Designing a nanobody against a Breoghania DUF6455 protein

The surface considered here, on the DUF6455 domain-containing protein from Breoghania, is made of helices and nearby loops, including the N-terminal segment of the chain. Methionines and other hydrophobic residues lie there among a few charged and polar ones. The binder is a nanobody (VHH), whose three variable loops are CDR1, CDR2 and CDR3.

Target sequence: MGILKHAGDHMQMMGEMMRQTDIDVSKAGGPSGDAFLRGSIVRCLFCKHGDECRSWLAEGHEHSEPPAFCRNAGRFESFREAL

Starting nanobody: QVQLQESGGGLVQAGDSLRLSCAASGRGFLIIAMGWFRQAPGKEREFVAASFDDTYYADSVKGRFTISRNNAKNTVYLQMNSLKPEDTAVYYCVADVVSLEGRYSPLGLKSYWGQGTQVTVSS

Predicted starting complex, target first:
């Protein structure tokens, strides 16, 4: 019963995507980390690939690159490389 | 945990203005969105306004209410102009947050609510 409740599924999928593709959220500290998370969340909240994302995650792609349909794929890869 | 504290409610006449404030406190979270809902006696709680990546308003308040946010203070404001008796309600602050204590998944989106502040607009 909040502002963004319709996006709850997408937030869970974003978290699972990050887990399977080894994006370490704990390294997203500070102002630049906050901006990274906010931008990533916005892209996922309004993403139209929810069914594809759900299916892809259900297949179990541990330690893989984010899929091309993911609007955060480039951002996640850049985040990882900057570490 | 997040705690929300509203202020600024009161009794005013139709046509007057009020400014509501809501400050969020706590640790270990990132506030994604803040906003306001209201509930009049005998009615369901309804959305009023929210500040997220942009600002969003219920049709009934567009042009009269303005939401703004001070991210440094985790505080949201609702400027209510041209108040009408129909705006009489308890106004609740709400914050949708992501916990920073988890690693990877689930990020978890959780909503926190204030106790509410009464706004009464007389004719």
């Amino acid at each position: 019963m909040g502002i963004l409740k319709h996006a709850g599924d997408h937030m869970q999928m974003m978290g699972e995507m990050m887990r399977q593709t080894d994006i370490d959220v704990s390294k997203a500290g500070g102002p630049s980390g906050d901006a990274f998370l906010r931008g990533s969340i916005v892209r996922c909240l309004f993403c139209k690939h929810g069914d594809e994302c759900r299916s892809w995650l259900a297949e179990g792609h541990e330690h893989s690159e984010p899929p091309a349909f993911c609007r955060n794929a480039g951002r996640f890869e850049s985040f990882r490389e900057a570490l | 945990q997040v705690q929300l504290q509203e202020s600024g409610g009161g009794l005013v006449q139709a046509g007057d203005s009020l400014r509501l404030s809501c400050a969020a406190s706590g640790r270990g979270f990132l506030i994604i969105a803040m906003g306001w809902f209201r509930q009049a006696p005998g009615k369901e709680r309804e959305f009023v306004a929210a500040s997220f990546d942009d600002t969003y308003y219920a049709d009934s308040v567009k042009g009269r209410f303005t939401i703004s946010r001070n991210n440094a203070k985790n505080t949201v404001y609702l400027q209510m102009n041209s108040l009408k008796p129909e705006d009489t309600a308890v106004y609740y602050c709400v914050a949708d947050v992501v916990s920073l204590e988890g690693r990877y998944s689930p990020l978890g989106l959780k909503s926190y609510w204030g106790q509410g502040t009464q706004v009464t607009v007389s004719s």

Residues are numbered sequentially along each chain, not by an antibody scheme, and every substitution is in the nanobody. All structures and outcomes below are computed predictions, with no experimental measurement behind them. Each trial is made from the best design so far and compared with it, beginning with the starting nanobody, which the model cannot place reliably on the target.

Trial 1. Leu30Met in CDR1 is combined with Asp96Asn and Leu100Pro in CDR3, and the set is disfavored by the calculation. The substitutions make one side chain more flexible, remove a negative charge and restrict the CDR3 backbone. Neither parent nor variant has a dependable binding mode, so contacts cannot explain the loss. The starting design is retained.

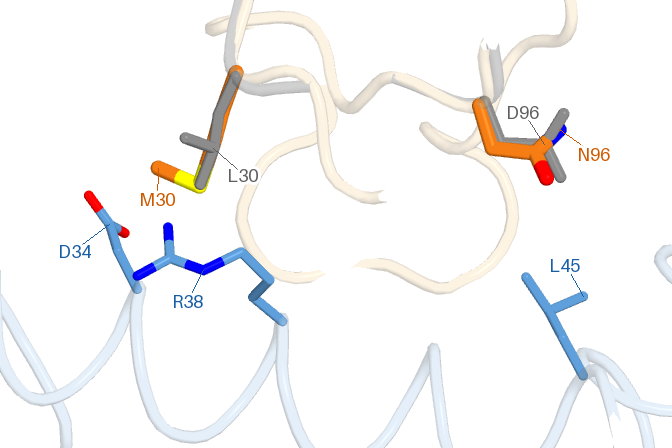
Leu30Met and Asp96Asn near target Asp34, Arg38 and Leu45, with the old binder laid onto the new pose, old side chains in gray, new ones in orange and target residues in blue. Dashes in these pictures mark polar contacts in a single prediction; the text follows the consensus of the predictions, so the two can differ.

Trial 2. With Gly35Ser in CDR1 and Arg103Met and Leu107Ser in CDR3, the nanobody is less likely to bind, by the model. Two small hydroxyl-bearing side chains appear and a positive charge disappears. Placement on the target is still uncertain, leaving no structural basis for blaming any one change, and all three are dropped.

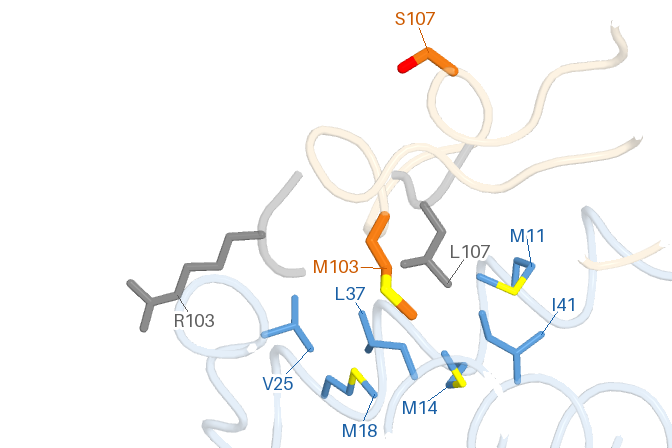
Arg103Met and Leu107Ser near target Met11, Met14, Met18, Val25, Leu37 and Ile41, with the old binder laid onto the new pose.

Trial 3. Phe29Ile, alone in CDR1, leaves predicted affinity about the same. An aromatic ring gives way to a smaller, branched hydrocarbon, but neither version docks convincingly enough for contacts to be assigned. The starting nanobody remains the best design so far.

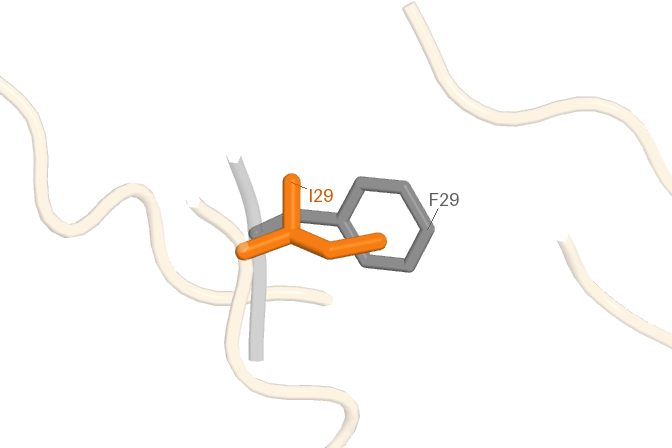
Phe29Ile, with no target residue close enough to be drawn.

Trial 4. Phe52Ala in CDR2, together with Leu107Phe and Leu109Ile in CDR3, is expected to enhance affinity. A credible complex now emerges. The ring of binder Phe107 lies against target Met11, Met14, Met18, Val25 and Leu37, while binder Ile109 rests on target Ala7 and Met11. Binder Ala52 only grazes target Leu4 and Phe46. Flexible methionine side chains mould well around aromatic rings, so Phe107 is a plausible anchor, although removing bulk at position 52 may also ease the approach. The three effects cannot be separated here, and all three substitutions are carried forward.

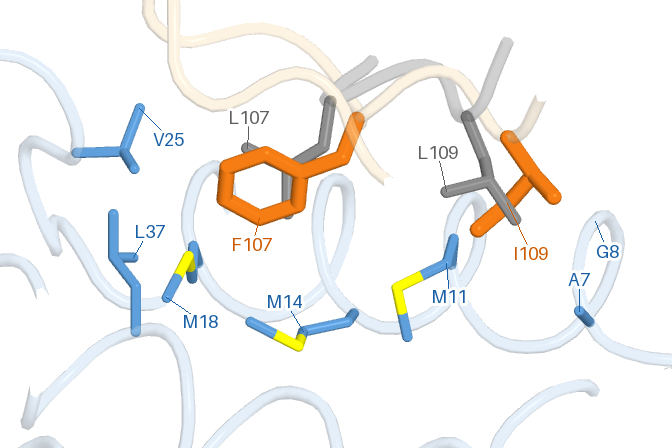
Leu107Phe and Leu109Ile among target Ala7, Gly8, Met11, Met14, Met18, Val25 and Leu37.

Trial 5. Phe29Ile is tried on this new background, and the modelled interface improves. Binder Phe29 has no persistent contact with the target, whereas Ile29 forms a hydrogen bond through its backbone to target Arg38. In CDR3, Leu100 also comes to lie against that arginine. Because the bond uses the main chain, isoleucine probably helps indirectly, by letting CDR1 settle differently. Ile29 is kept. Comparison with trial 3 shows that a substitution can be neutral in one background and useful in another.

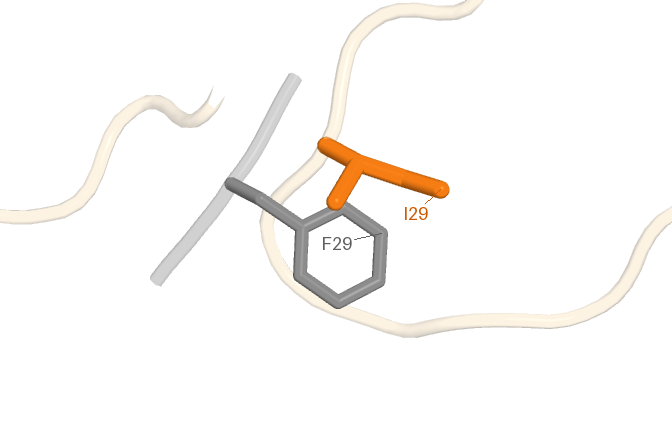
Phe29Ile, with no target residue within drawing range.

Trial 6. At the same CDR1 position, Ile29Glu is inferior by the score. The backbone hydrogen bond to target Arg38 dwindles to a glancing contact, and binder Phe107 loses its packing on target Val25 and Leu37. A glutamate near an arginine might suggest a salt bridge, but none forms in the model. The substitution seems instead to disturb how the loops sit, so Ile29 stays.

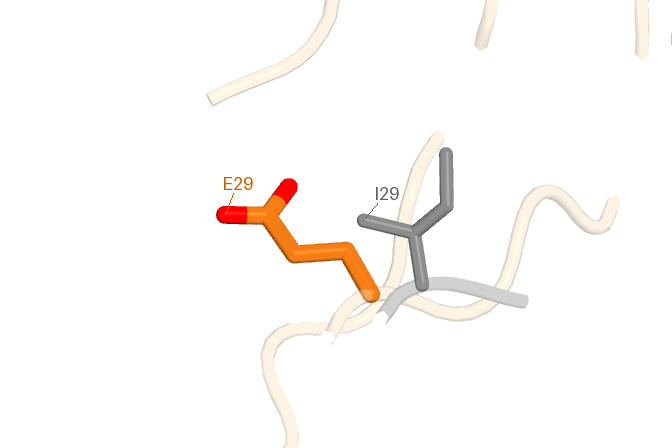
Ile29Glu, with no target residue near enough to appear.

Trial 7. Pairing Gly35Leu in CDR1 with Arg103Trp in CDR3 is expected to reduce affinity. Binder Arg103 makes a salt bridge with target Asp34, hydrogen-bonds to the backbone of target Ala28 and leans on target Leu37. Tryptophan gives up the polar interactions and lies among target Met11, Met14, Gly15, Met18, Leu37 and Ile41, while binder position 35 loses its faint contact with target Ile3. The whole nanobody shifts. Its Leu30 gains packing on target Val42 and its Asp96 on target Leu4, but its Ile32 and Ala33 come away from Leu4, and its Ala50 from Ile3. The new hydrophobic contacts apparently do not repay what is displaced, though either substitution could be responsible. Neither is kept.

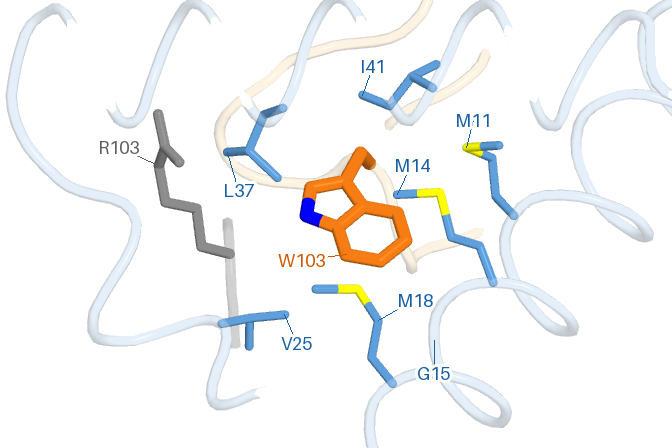
Arg103Trp near target Met11, Met14, Met18, Leu37 and Ile41, with the old binder laid onto the new pose.

Trial 8. The calculation favors Gly102Arg in CDR3. Neither glycine nor arginine holds a lasting contact with the target, so the contacts do not explain the gain. Replacing glycine narrows the conformations open to a loop, which might steady the neighbouring binder Arg103, but this is conjecture. Arg102 joins the best design so far.

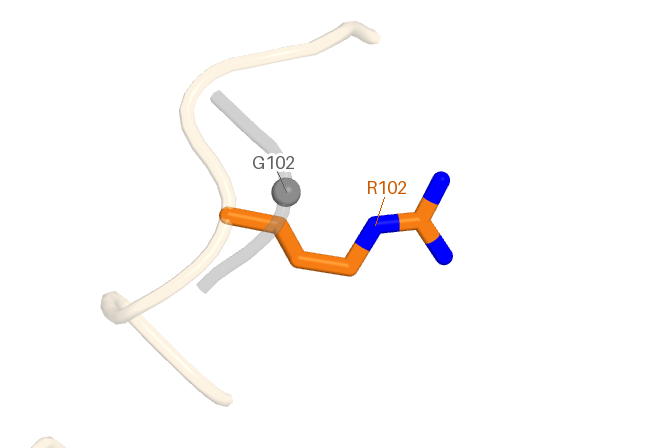
Gly102Arg, with no target residue close enough to be shown.

Trial 9. Val94Leu, Asp96Val and Pro106Tyr, all in CDR3, make the nanobody far less likely to bind, by the model. In the parent, binder Val94 sits against target Ile3 and binder Pro106 against target Gln12. Binder Asp96 touches target Gly2 and Ile3 and hydrogen-bonds to the backbone of Ile3 and Leu4. The variant has no reliable placement. A carboxylate suits the exposed backbone NH groups of a loop, and valine cannot accept their hydrogen bonds. That loss is a reasonable suspect, as is crowding by the two larger side chains. The set is discarded.

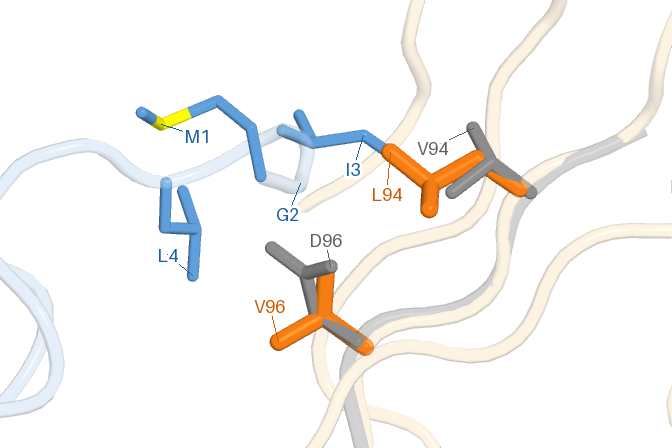
Asp96Val and Val94Leu beside target Met1, Gly2, Ile3 and Leu4, with the variant laid onto the earlier design's pose.

Trial 10. When Ile32Arg and Gly35Ala in CDR1 accompany Val98Ile in CDR3, the modelled interface deteriorates sharply. Beforehand, binder Ile32 nestles against target Leu4 and Leu45, binder Val98 meets target Ile41, and binder Gly35 just brushes target Ile3. Afterwards, the model finds no convincing complex. A long, charged arginine beside two leucines would probably be costly to bury, although the added bulk at the other two positions may contribute. None of the three is retained.

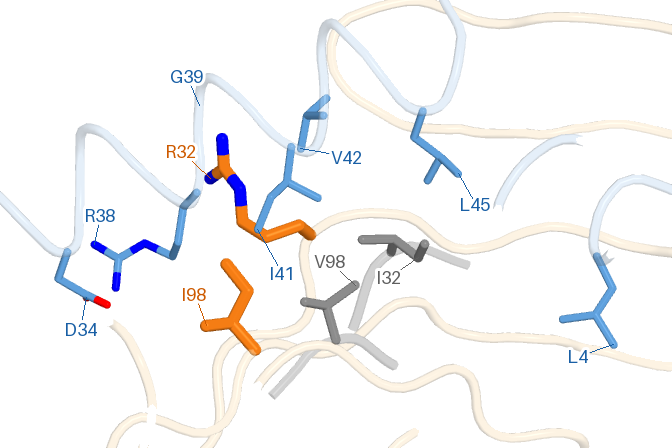
Ile32Arg and Val98Ile with target residues including Leu4, Arg38, Ile41, Val42 and Leu45.

Trial 11. Phe107Tyr in CDR3 is strongly disfavored by the calculation. In the best design so far, binder Phe107 lies on target Leu37 and Ile41. Tyrosine contacts target Met11 and Met14 instead, and the adjacent binder Pro106 parts from target Gln12. The only chemical difference is a hydroxyl group. A likely reading is that this nonpolar patch offers it neither room nor a good hydrogen-bonding partner, so the ring moves. Phe107 stays.

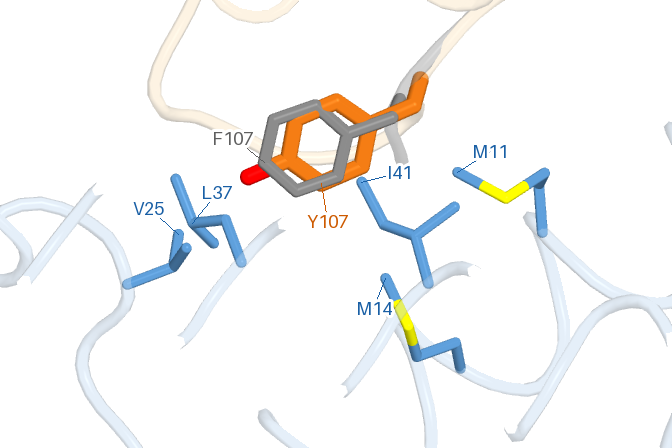
Phe107Tyr among target Met11, Met14, Val25, Leu37 and Ile41.

Trial 12. The CDR1 pair Leu30Lys and Gly35Ala is expected to reduce affinity greatly. Binder Leu30 rests against target Arg38 and Ile41, and binder Gly35 lies at the fringe of target Ile3. With both replaced, the binding mode becomes uncertain. Leucine can pack along the hydrocarbon part of an arginine, whereas lysine brings a like charge toward it. Repulsion is therefore plausible, but the effect of alanine is not isolated. Both substitutions are dropped.

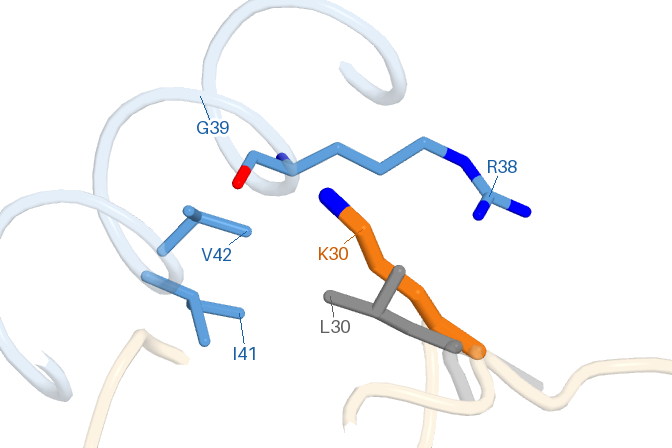
Leu30Lys near target Arg38, Gly39, Ile41 and Val42, with the variant laid onto the earlier design's pose.

Trial 13. Phe107Ser in CDR3 is far inferior by the score. The ring that covers target Leu37 and Ile41 is gone, and the model no longer settles on a complex. Serine is presumably too small and too polar to replace that packing. Together with the tyrosine result, this suggests that the position needs both bulk and a nonpolar surface, and phenylalanine is retained.

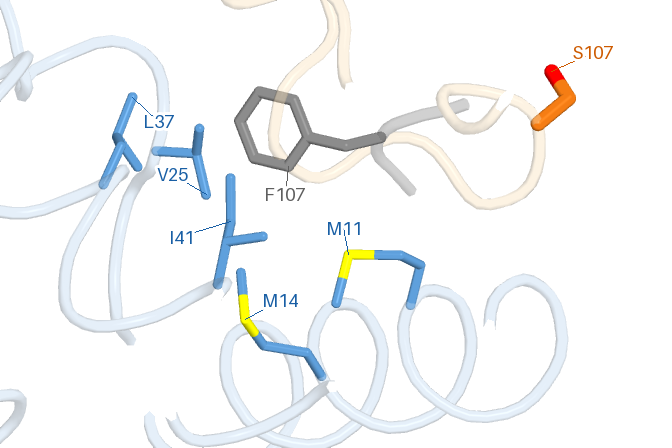
Phe107Ser near target Met11, Met14, Val25, Leu37 and Ile41, with the variant laid onto the earlier design's pose.

Trial 14. With Ile32Val in CDR1 and Ser99Asp in CDR3, the nanobody is more likely to bind, by the model. Binder Val32, one carbon smaller than isoleucine, preserves the packing on target Leu4 and Leu45. Binder position 99 makes no consistent contact as either serine or aspartate. The contact partners are unchanged and do not reveal which substitution helps, or why. Both are carried forward.

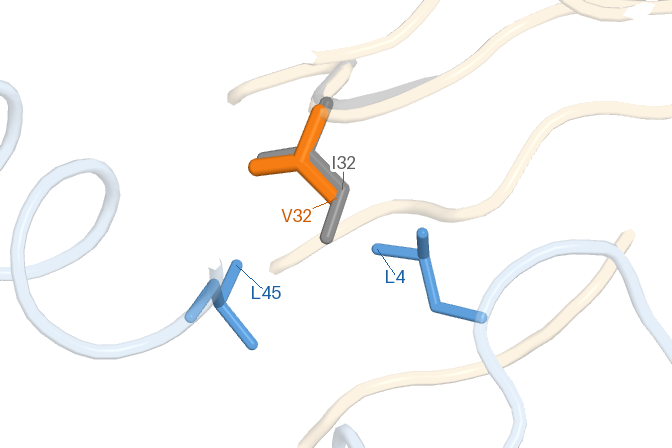
Ile32Val beside target Leu4 and Leu45.

Trial 15. Gly108Glu in CDR3 is neither favored nor disfavored by the calculation. Although it lies between binder Phe107 and Ile109, this residue has no stable target contact before or after. The glutamate probably points toward solvent, where a charge costs little. With no gain, the best design so far keeps Gly108.

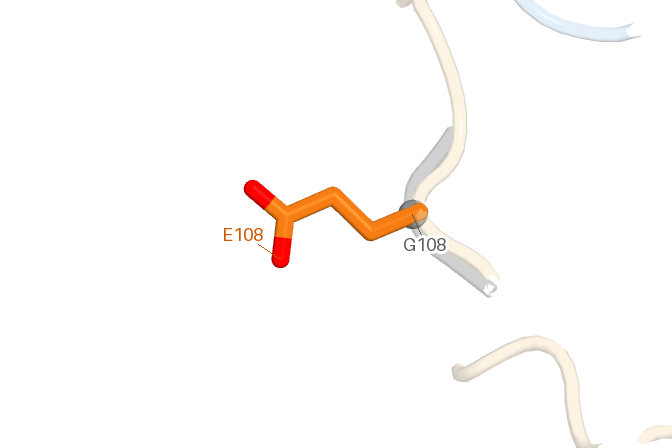
Gly108Glu, with no target residue near enough to be drawn.

Trial 16. Ala52Ser in CDR2 is combined with Asp96Ser and Leu100Met in CDR3, and the modelled interface deteriorates severely. In the parent, binder Ala52 meets target Phe46, binder Leu100 lies along target Arg38, and binder Asp96 holds the backbone of target Ile3 and Leu4. The variant cannot be placed with confidence. Serine can form hydrogen bonds, but it is shorter than aspartate and uncharged, so it may hold that backbone poorly. This agrees with trial 9, although neither trial changes Asp96 alone. The set is rejected.

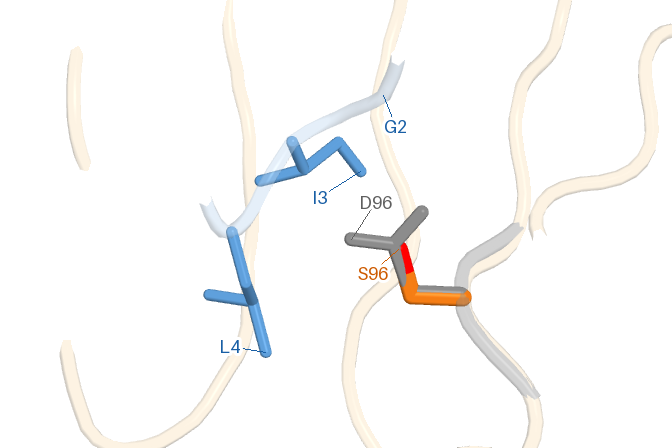
Asp96Ser beside target Gly2, Ile3 and Leu4, with the variant laid onto the earlier design's pose.

Trial 17. On its own, Leu30Glu in CDR1 is expected to reduce affinity by a large margin. The leucine that packs against target Arg38 and Ile41 is lost, and no trustworthy binding mode remains. A charge complementary to the arginine is evidently not enough. Since lysine here also belongs to a much poorer variant, loss of hydrophobic packing is a better common explanation than charge repulsion alone. Leu30 stays.

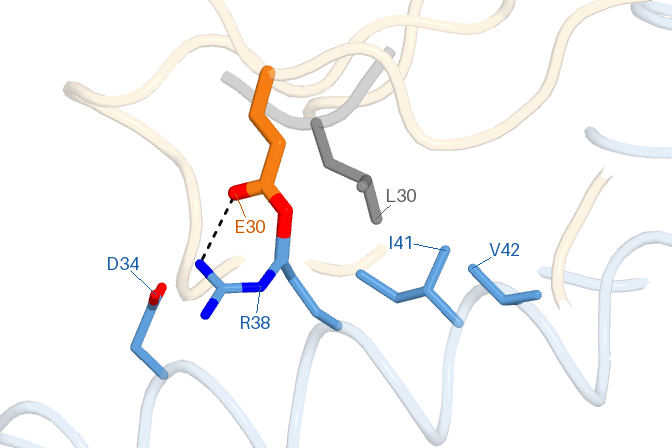
Leu30Glu near target Asp34, Arg38, Ile41 and Val42.

Trial 18. Ile29Phe and Leu30Arg in CDR1, with Phe107Arg in CDR3, are heavily disfavored by the calculation. In the parent, binder Ile29 bonds through its backbone to target Arg38, binder Leu30 contacts target Arg38 and Ile41, and binder Phe107 covers target Val25, Leu37 and Ile41. The variant has no well-defined position on the target. It reverses the substitution of trial 5 and puts charges at two hydrophobic contacts, so each change could contribute. None is adopted.

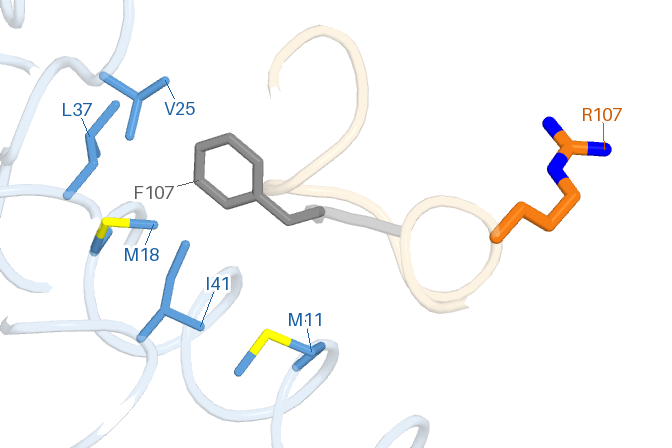
Phe107Arg near target Met11, Met18, Val25, Leu37 and Ile41, with the variant laid onto the earlier design's pose.

The best design overall comes from trial 14 and carries Phe29Ile, Ile32Val, Phe52Ala, Ser99Asp, Gly102Arg, Leu107Phe and Leu109Ile. It is far superior to the starting nanobody by the score, and its interface is predicted with moderate confidence.

Final nanobody: QVQLQESGGGLVQAGDSLRLSCAASGRGILIVAMGWFRQAPGKEREFVAASADDTYYADSVKGRFTISRNNAKNTVYLQMNSLKPEDTAVYYCVADVVDLERRYSPFGIKSYWGQGTQVTVSS

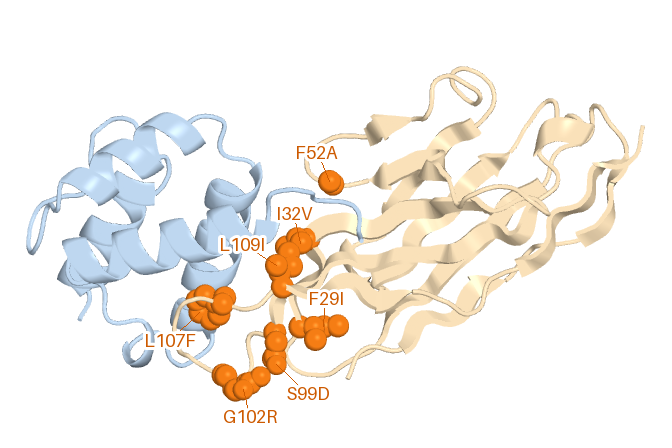
The whole final complex, with the target in pale blue, the binder in pale orange and side chains that differ from the start as orange spheres.

For this target, the predictions favor closely fitted hydrophobic side chains supported by a few polar interactions. The clearest preferences are for phenylalanine at binder position 107, against target Val25, Leu37 and Ile41, and leucine at binder position 30, against target Arg38 and Ile41. Compact nonpolar residues extend the modelled interface: binder Val32 on target Leu4 and Leu45, binder Val98 on target Ile41, binder Ile109 on target Ala7 and Leu45, and binder Ala52 on target Phe46. The binder's Ala33, Ala50 and Val94 gather around target Ile3.

Among polar interactions, the favored design has binder Asp96 bonded to the backbone of target Ile3 and Leu4, and binder Arg103 paired with target Asp34, though neither residue is tested alone. Isoleucine is preferred at binder position 29, where the backbone bonds to target Arg38, and arginine is preferred to glycine at position 102 despite having no steady contact.

The predictions argue against tyrosine or serine at binder position 107 and glutamate at 29 or 30. With less certainty, because the substitutions come in groups, they also argue against positive charge at 30, 32 or 107, and against replacing Gly35, Asp96 or Arg103.